# Editing a minibinder against a cellobiose-specific PTS IIA component

The starting design is a 63-residue minibinder that lays two helices against a helical face of its target, the cellobiose-specific IIA component of the phosphotransferase system (PTS) from Pectobacteriaceae.

Target: MDVETRMIELIVKSGETRSCAMEALRAARRGEWDHVDELLKMAAVALNRAQLIQTGFIGYQSKEKTNLELIVVHAQDHLMNAMLCRELAEEIIELRKDVSGVNMHMR

Starting binder: SRKDELKEYFESISDEAENAQRETLDEAEEESDDGSEALTAAYQLIDENQDSMAELRREIFDL

Predicted structure:
């Protein structure tokens, strides 16, 4: 088990979650609603992977090195930031759907 | 309205959590064996999150 490699993957997947959510927001601004759906699904997949990795760190302690524990805490904070960013993007996307009338189809 | 609620949210948030994250990374960097790829990526993500939050704020206020 390579803790640093898993930490990097957690950080990367958190970033992918945020990036896909932000791209979905931009696609919604352009009215590309099929692309929005695709990007939000990609964000959800990345988020699920990140959450699975985070579960592997629950209760992690390094008796030798405190810097690894600090980095693990930060990787978890990045995941929380990505989740919040995704939630906010989705709220704004829904508001754009309302303004554009798209939600009449999707109820 | 939901739009007003989102605007109020963005007006209420501060840099406190971000500053705390940066301070903790500074501590890890000082005690690091050095050159950690995870640490470098963590710093970069703080900056990217700041940029994303600014974009989200602009989107809601332009809507």
């Amino acid at each position: 088990m390579d803790v640093e490699t898993r930490m990097i993957e957690l950080i990367v997947k958190s970033g992918e979650t945020r990036s896909c959510a932000m791209e979905a927001l931009r696609a919604a601004r352009r009215g590309e609603w099929d692309h929005v759906d695709e990007l939000l699904k990609m964000a959800a997949v990345a988020l699920n992977r990140a959450q699975l990795i985070q579960t592997g760190f629950i209760g992690y302690q390094s008796k030798e090195k405190t810097n690894l524990e600090l980095i693990v805490v930060h990787a978890q904070d990045h995941l929380m930031n990505a989740m919040l960013c995704r939630e906010l993007a989705e709220e704004i996307i829904e508001l754009r759907k309302d303004v554009s009338g798209v939600n009449m189809h999707m109820r | 309205s939901r739009k007003d609620e989102l605007k109020e949210y963005f007006e209420s948030i501060s840099d406190e959590a971000e500053n705390a994250q940066r301070e903790t990374l500074d501590e890890a960097e000082e005690e690091s064996d050095d050159g950690s790829e995870a640490l470098t990526a963590a710093y970069q993500l703080i900056d990217e999150n700041q940029d994303s939050m600014a974009e989200l704020r602009r989107e809601i206020f332009d809507l």

The binder's second helix makes most of the contacts: its Leu56 sits among the target's Met22, Cys85, Leu88, Ala89 and Ile92, while its glutamates pair with target arginines. The first helix runs from the target's Leu95 to Leu70.

All structures and effects described here are computed, not measured. Each new design is compared with the baseline, the best design so far.

## A28K+D33A

Problem: Is the interaction with the target likely to be reinforced by A28K+D33A?

Solution: No, it is likely undermined. The binder's Ala28 packs against target Leu70, whereas lysine reaches to Asn67 and hydrogen-bonds to its backbone. Trading a nonpolar contact for a polar one may be the cost. Binder position 33 makes no lasting contact either way.

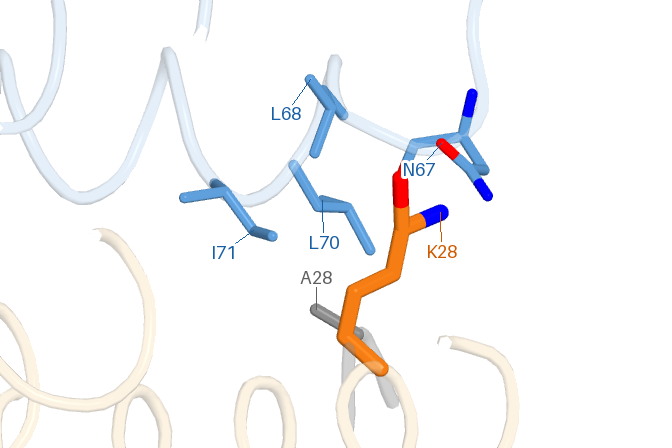
A28K near target Asn67, Leu70 and Ile71, with the old side chain gray, the new one orange and target residues blue. The close-ups each come from a single predicted structure, whose polar contacts are dashed; a bond that most other predictions lack is treated as absent in the text.

## Y9M+S36H

Problem: Is Y9M+S36H predicted to hurt binding?

Solution: Yes, badly. The binder's Tyr9 rests on target Leu88, and its loop residue Ser36 only grazes the target. The edited binder cannot be placed reliably. Losing the aromatic ring may matter, but either edit could be responsible.

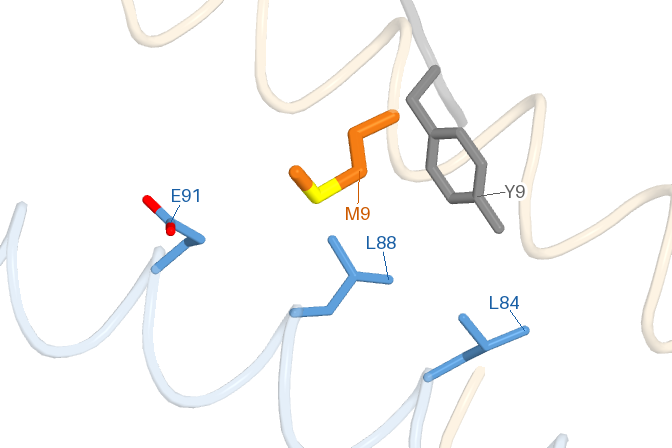
Y9M beside target Leu84, Leu88 and Glu91.

## A38I

Problem: How does A38I alter the way the binder recognises the target?

Solution: Predicted recognition improves. The binder's Ala38 hardly reaches the target, while isoleucine packs against target Glu4, Met7, Ile8 and Ile71. Filling this largely nonpolar gap apparently outweighs losses elsewhere, including binder Glu48's salt bridge to target Arg18. This design becomes the baseline.

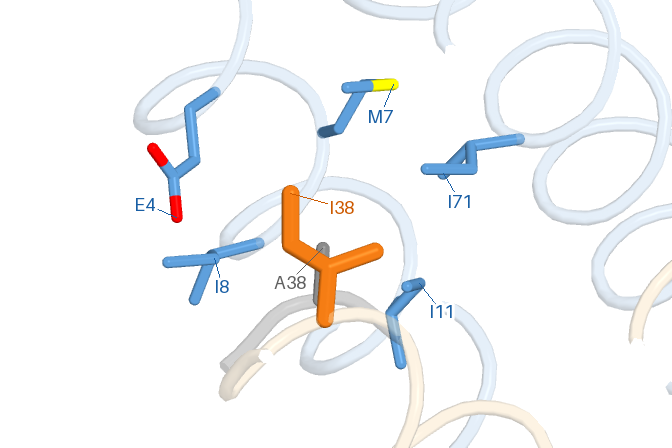
A38I among target Glu4, Met7, Ile8, Ile11 and Ile71.

## T24R+A42F

Problem: Is T24R+A42F likely to reinforce the interaction?

Solution: Yes, it is likely reinforced. The binder's Thr24 touches target Leu70; arginine instead forms a salt bridge with Asp77 and lies along Val73 and Met80. Binder Phe42 packs on target Val73 and His74, replacing alanine's backbone hydrogen bond to His78.

The pose shifts too: binder Arg2 switches from target Glu91 to Asp98, and binder Tyr9 hydrogen-bonds to target Glu87. Charge pairing and aromatic packing may both contribute, and both edits join the baseline.

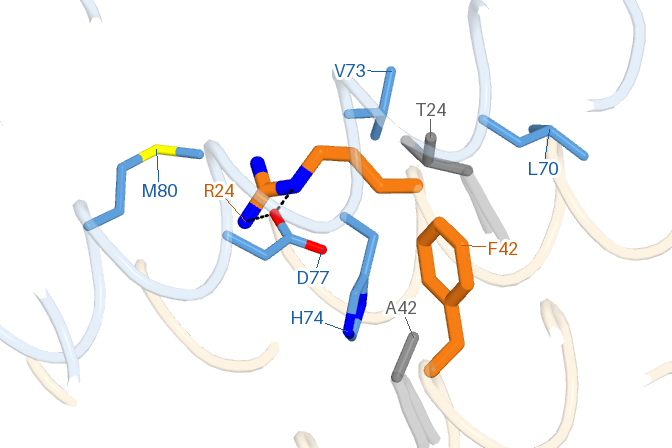
T24R+A42F near target Val73, His74, Asp77 and Met80, with the old binder laid onto the new pose.

## Q21N

Problem: Is Q21N expected to hurt binding?

Solution: Yes, severely. The binder's Gln21 only brushes target Asp77, and the shorter asparagine only brushes Asn81, which explains little. Binder Phe42 loses target Val73 and binder Ser52 loses its hydrogen bond to target Arg18, so the effect may be indirect.

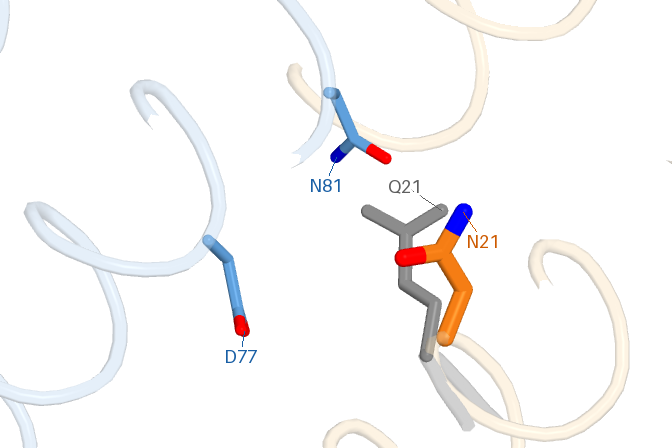
Q21N beside target Asp77 and Asn81.

## K7L+L45G

Problem: How does K7L+L45G alter recognition of the target?

Solution: Predicted recognition worsens sharply. The binder's Leu45 packs against target His74, Asp77 and His78, contacts that glycine all but gives up. Glycine also tends to destabilise helices. Binder position 7 stays clear of the target, making L45G the likelier cause.

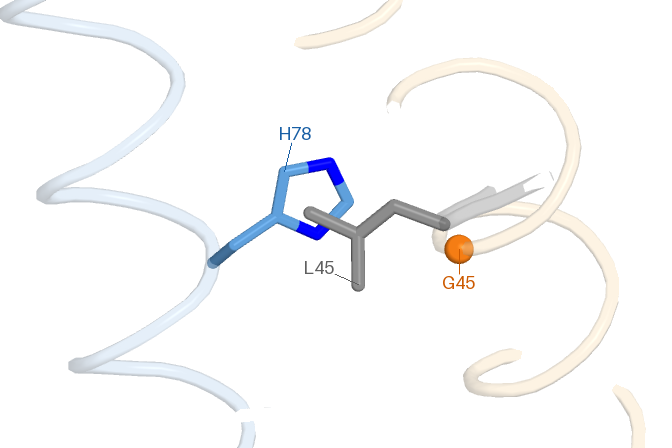
L45G near target His78, with the old binder laid onto the new pose.

## R2E+L45R

Problem: Is the interaction likely to be reinforced by R2E+L45R?

Solution: No, it is likely much undermined, and no dependable pose emerges. R2E puts a negative charge where the binder pairs with target Asp98. L45R brings a long, charged chain to where leucine fits against the target's histidines. Either could be disruptive.

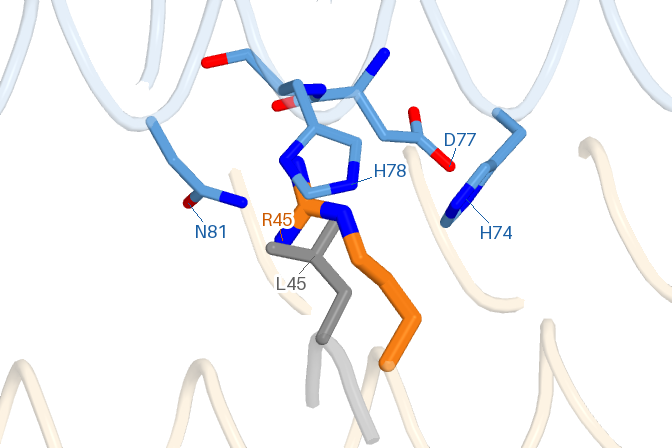
L45R beside target His74, Asp77, His78 and Asn81.

## E31S+E59W

Problem: Does E31S+E59W hurt predicted binding?

Solution: Yes, greatly, leaving the binder's position uncertain. Its Glu59 forms salt bridges with target Arg29 and Arg96, which bulky, neutral tryptophan cannot replace. E31S removes a like charge near target Glu69, but also shortens a side chain that rests on Leu70. The lost salt bridges are a plausible cause.

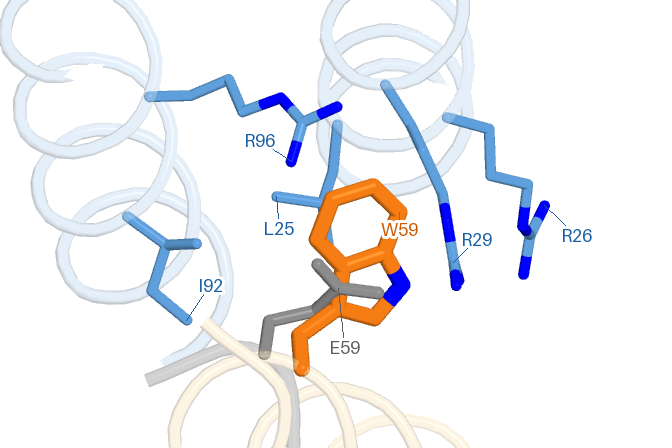
E59W among target Leu25, Arg26, Arg29, Ile92 and Arg96.

## F42Y+D62W

Problem: How does F42Y+D62W change the way the target is recognised?

Solution: Modelled recognition is much worse. Binder Tyr42 keeps target His74 and hydrogen-bonds to Asp77, but gives up Val73. Binder Trp62 makes no lasting contact, whereas aspartate paired with target Arg29. The new hydrogen bond seemingly cannot offset these losses.

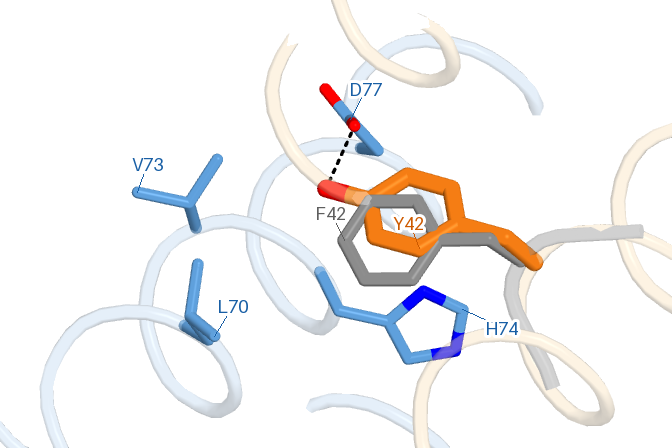
F42Y near target Leu70, Val73, His74 and Asp77.

## R24L+F42Y

Problem: Is R24L+F42Y likely to strengthen the interaction?

Solution: No, it is likely far weaker, with no trustworthy pose. Leucine cannot keep binder Arg24's salt bridge to target Asp77, and tyrosine adds a hydroxyl to the ring that packs on target Val73 and His74. F42Y has now fared poorly with different partners, so it may share the blame.

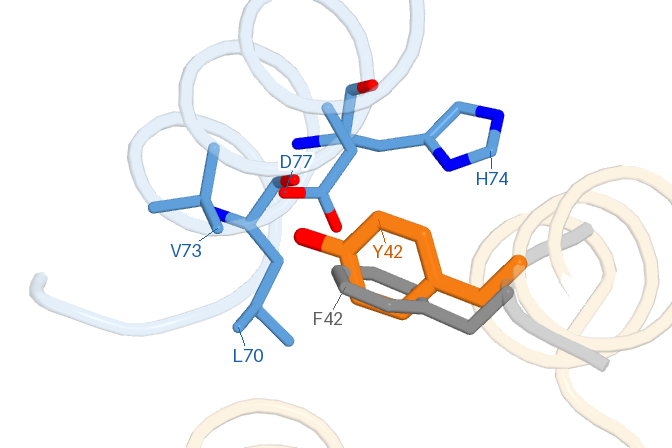
F42Y near target Leu70, Val73, His74 and Asp77, with the variant laid onto the earlier design's pose.

## L56I+E59Q

Problem: Is L56I+E59Q predicted to hurt binding?

Solution: Yes, it hurts. Binder Ile56 keeps target Met22, Cys85 and Leu88 but loses Ala89 and Ile92. Binder Gln59 hydrogen-bonds to target Arg96 in place of the salt bridges to Arg29 and Arg96. Leucine's shape and glutamate's charge may each matter.

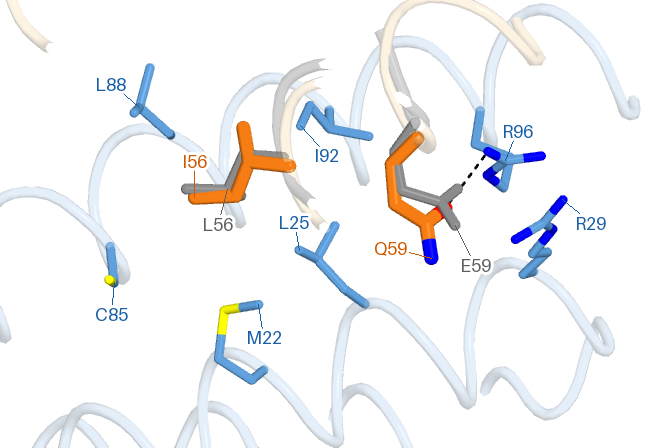
L56I+E59Q among target Met22, Leu25, Arg29, Cys85, Leu88, Ile92 and Arg96.

## R2P+R24I

Problem: How does R2P+R24I alter recognition?

Solution: Predicted recognition falls steeply, and the binder finds no convincing placement. The edits remove the binder arginines that pair with target Asp98 and Asp77, respectively. As with R2E and R24L, this suggests that those acidic sites favor positive partners.

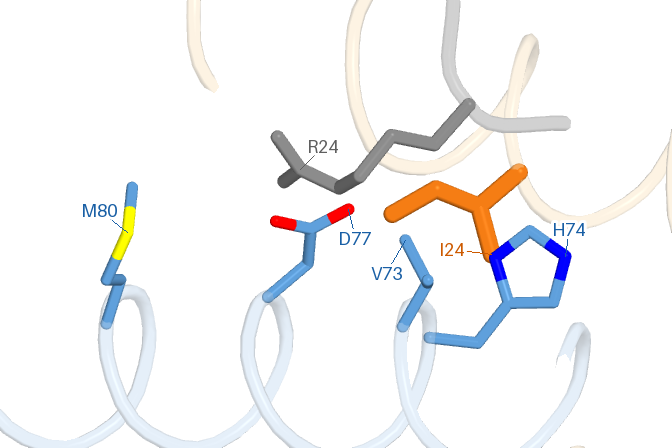
R24I beside target Val73, His74, Asp77 and Met80.

## L45G+L56M

Problem: Is the interaction likely to be reinforced by L45G+L56M?

Solution: No, it is likely undermined by a wide margin. Binder Met56 touches the same target residues as leucine, but binder Gly45 loses His74, Asp77 and His78. The contacts again point toward the missing side chain at position 45.

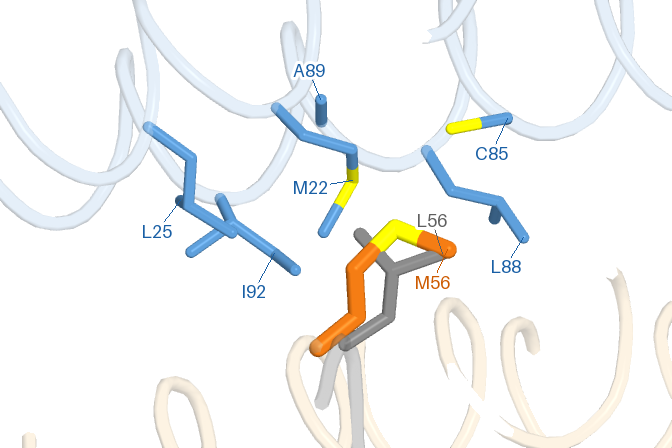
L56M among target Met22, Leu25, Cys85, Leu88, Ala89 and Ile92.

## R22E

Problem: Does R22E hurt the binder's expected binding?

Solution: Yes, it does. Neither arginine nor glutamate at binder position 22 holds a contact with the target. Binder Arg24 slips off target Met80, but the contacts offer no clear explanation.

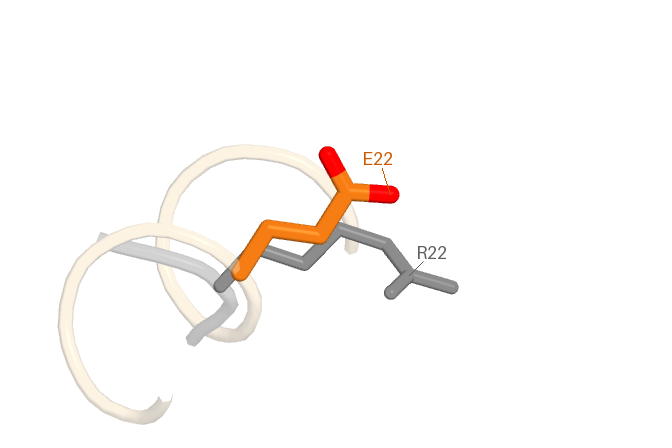
R22E, with no target residue close enough to be drawn.

## L45M+L56V

Problem: How does L45M+L56V alter the way the binder recognises the target?

Solution: Computed recognition worsens greatly. Binder Met45 preserves leucine's contacts, whereas binder Val56 keeps target Met22 and Leu88 but loses Cys85, Ala89 and Ile92. Valine is probably too short for this pocket, although methionine may carry its own cost.

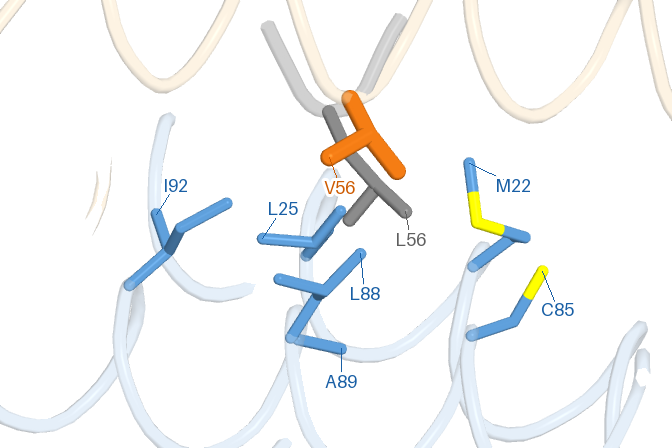
L56V among target Met22, Leu25, Cys85, Leu88, Ala89 and Ile92.

## N49L+M53L

Problem: Is N49L+M53L likely to reinforce the interaction?

Solution: Yes, it is likely reinforced. Binder Leu49 still packs on target Asn81, without asparagine's hydrogen bond. Binder Leu53 only skims target Leu88, where methionine packed on Leu84 and Leu88. Binder Gln21 now packs on target Asp77, while binder Arg24 loses target Met80 and binder Phe42 loses target Val73.

These contacts do not readily explain the gain, though leucine's preference for helices may help. Both edits are kept.

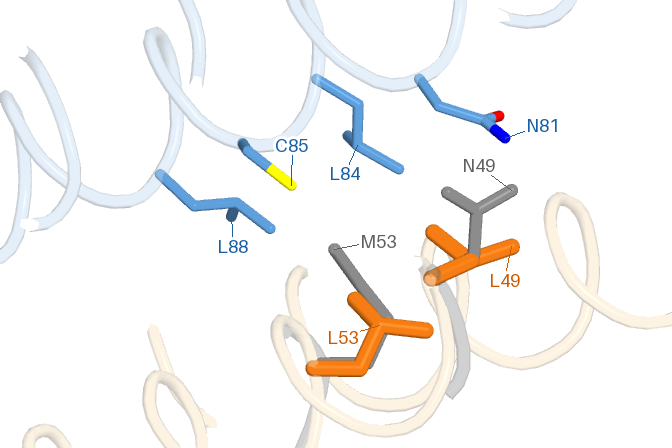
N49L+M53L near target Asn81, Leu84, Cys85 and Leu88.

## The final design

The best design overall carries T24R+A38I+A42F+N49L+M53L. Its predicted binding is far better than the starting design's, and its interface is modelled with confidence.

Final binder: SRKDELKEYFESISDEAENAQRERLDEAEEESDDGSEILTAFYQLIDELQDSLAELRREIFDL

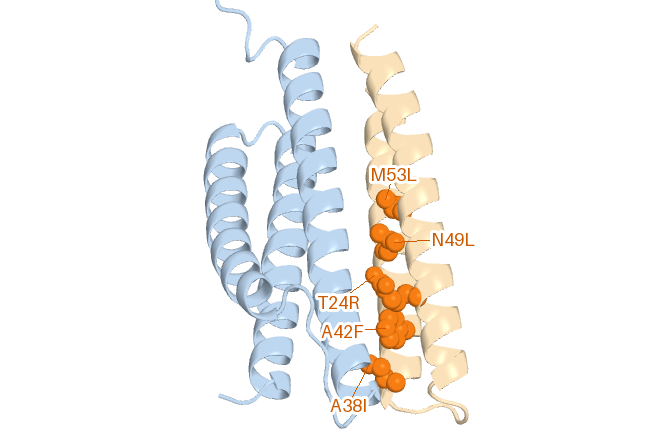
The whole final complex, with the target pale blue, the binder pale orange and side chains that differ from the start as orange spheres.

## What this target wants

The predictions favor nonpolar packing along the target's helices. Binder Leu56 fills the pocket of target Met22, Cys85, Leu88, Ala89 and Ile92, and binder Tyr9 also covers Leu88. Binder Ile38, Phe42 and Leu45 gather around target His74, with Ile38 now reaching Leu70 and Ile71. Leucines at binder positions 49 and 53 are favored as a pair.

They also favor complementary charges: binder Arg2 and Arg24 opposite target Asp98 and Asp77, and binder Glu59 between target Arg29 and Arg96. Binder Glu48 and Glu55 pair with target Arg18 and Arg26.

On the binder, the predictions argue against removing the charges at 2, 24 or 59, replacing Leu45, putting valine or isoleucine at 56, or using tyrosine at 42, though all that evidence comes from paired edits. Single edits support keeping Gln21, which finally hydrogen-bonds to target Asp77, and avoiding glutamate at 22.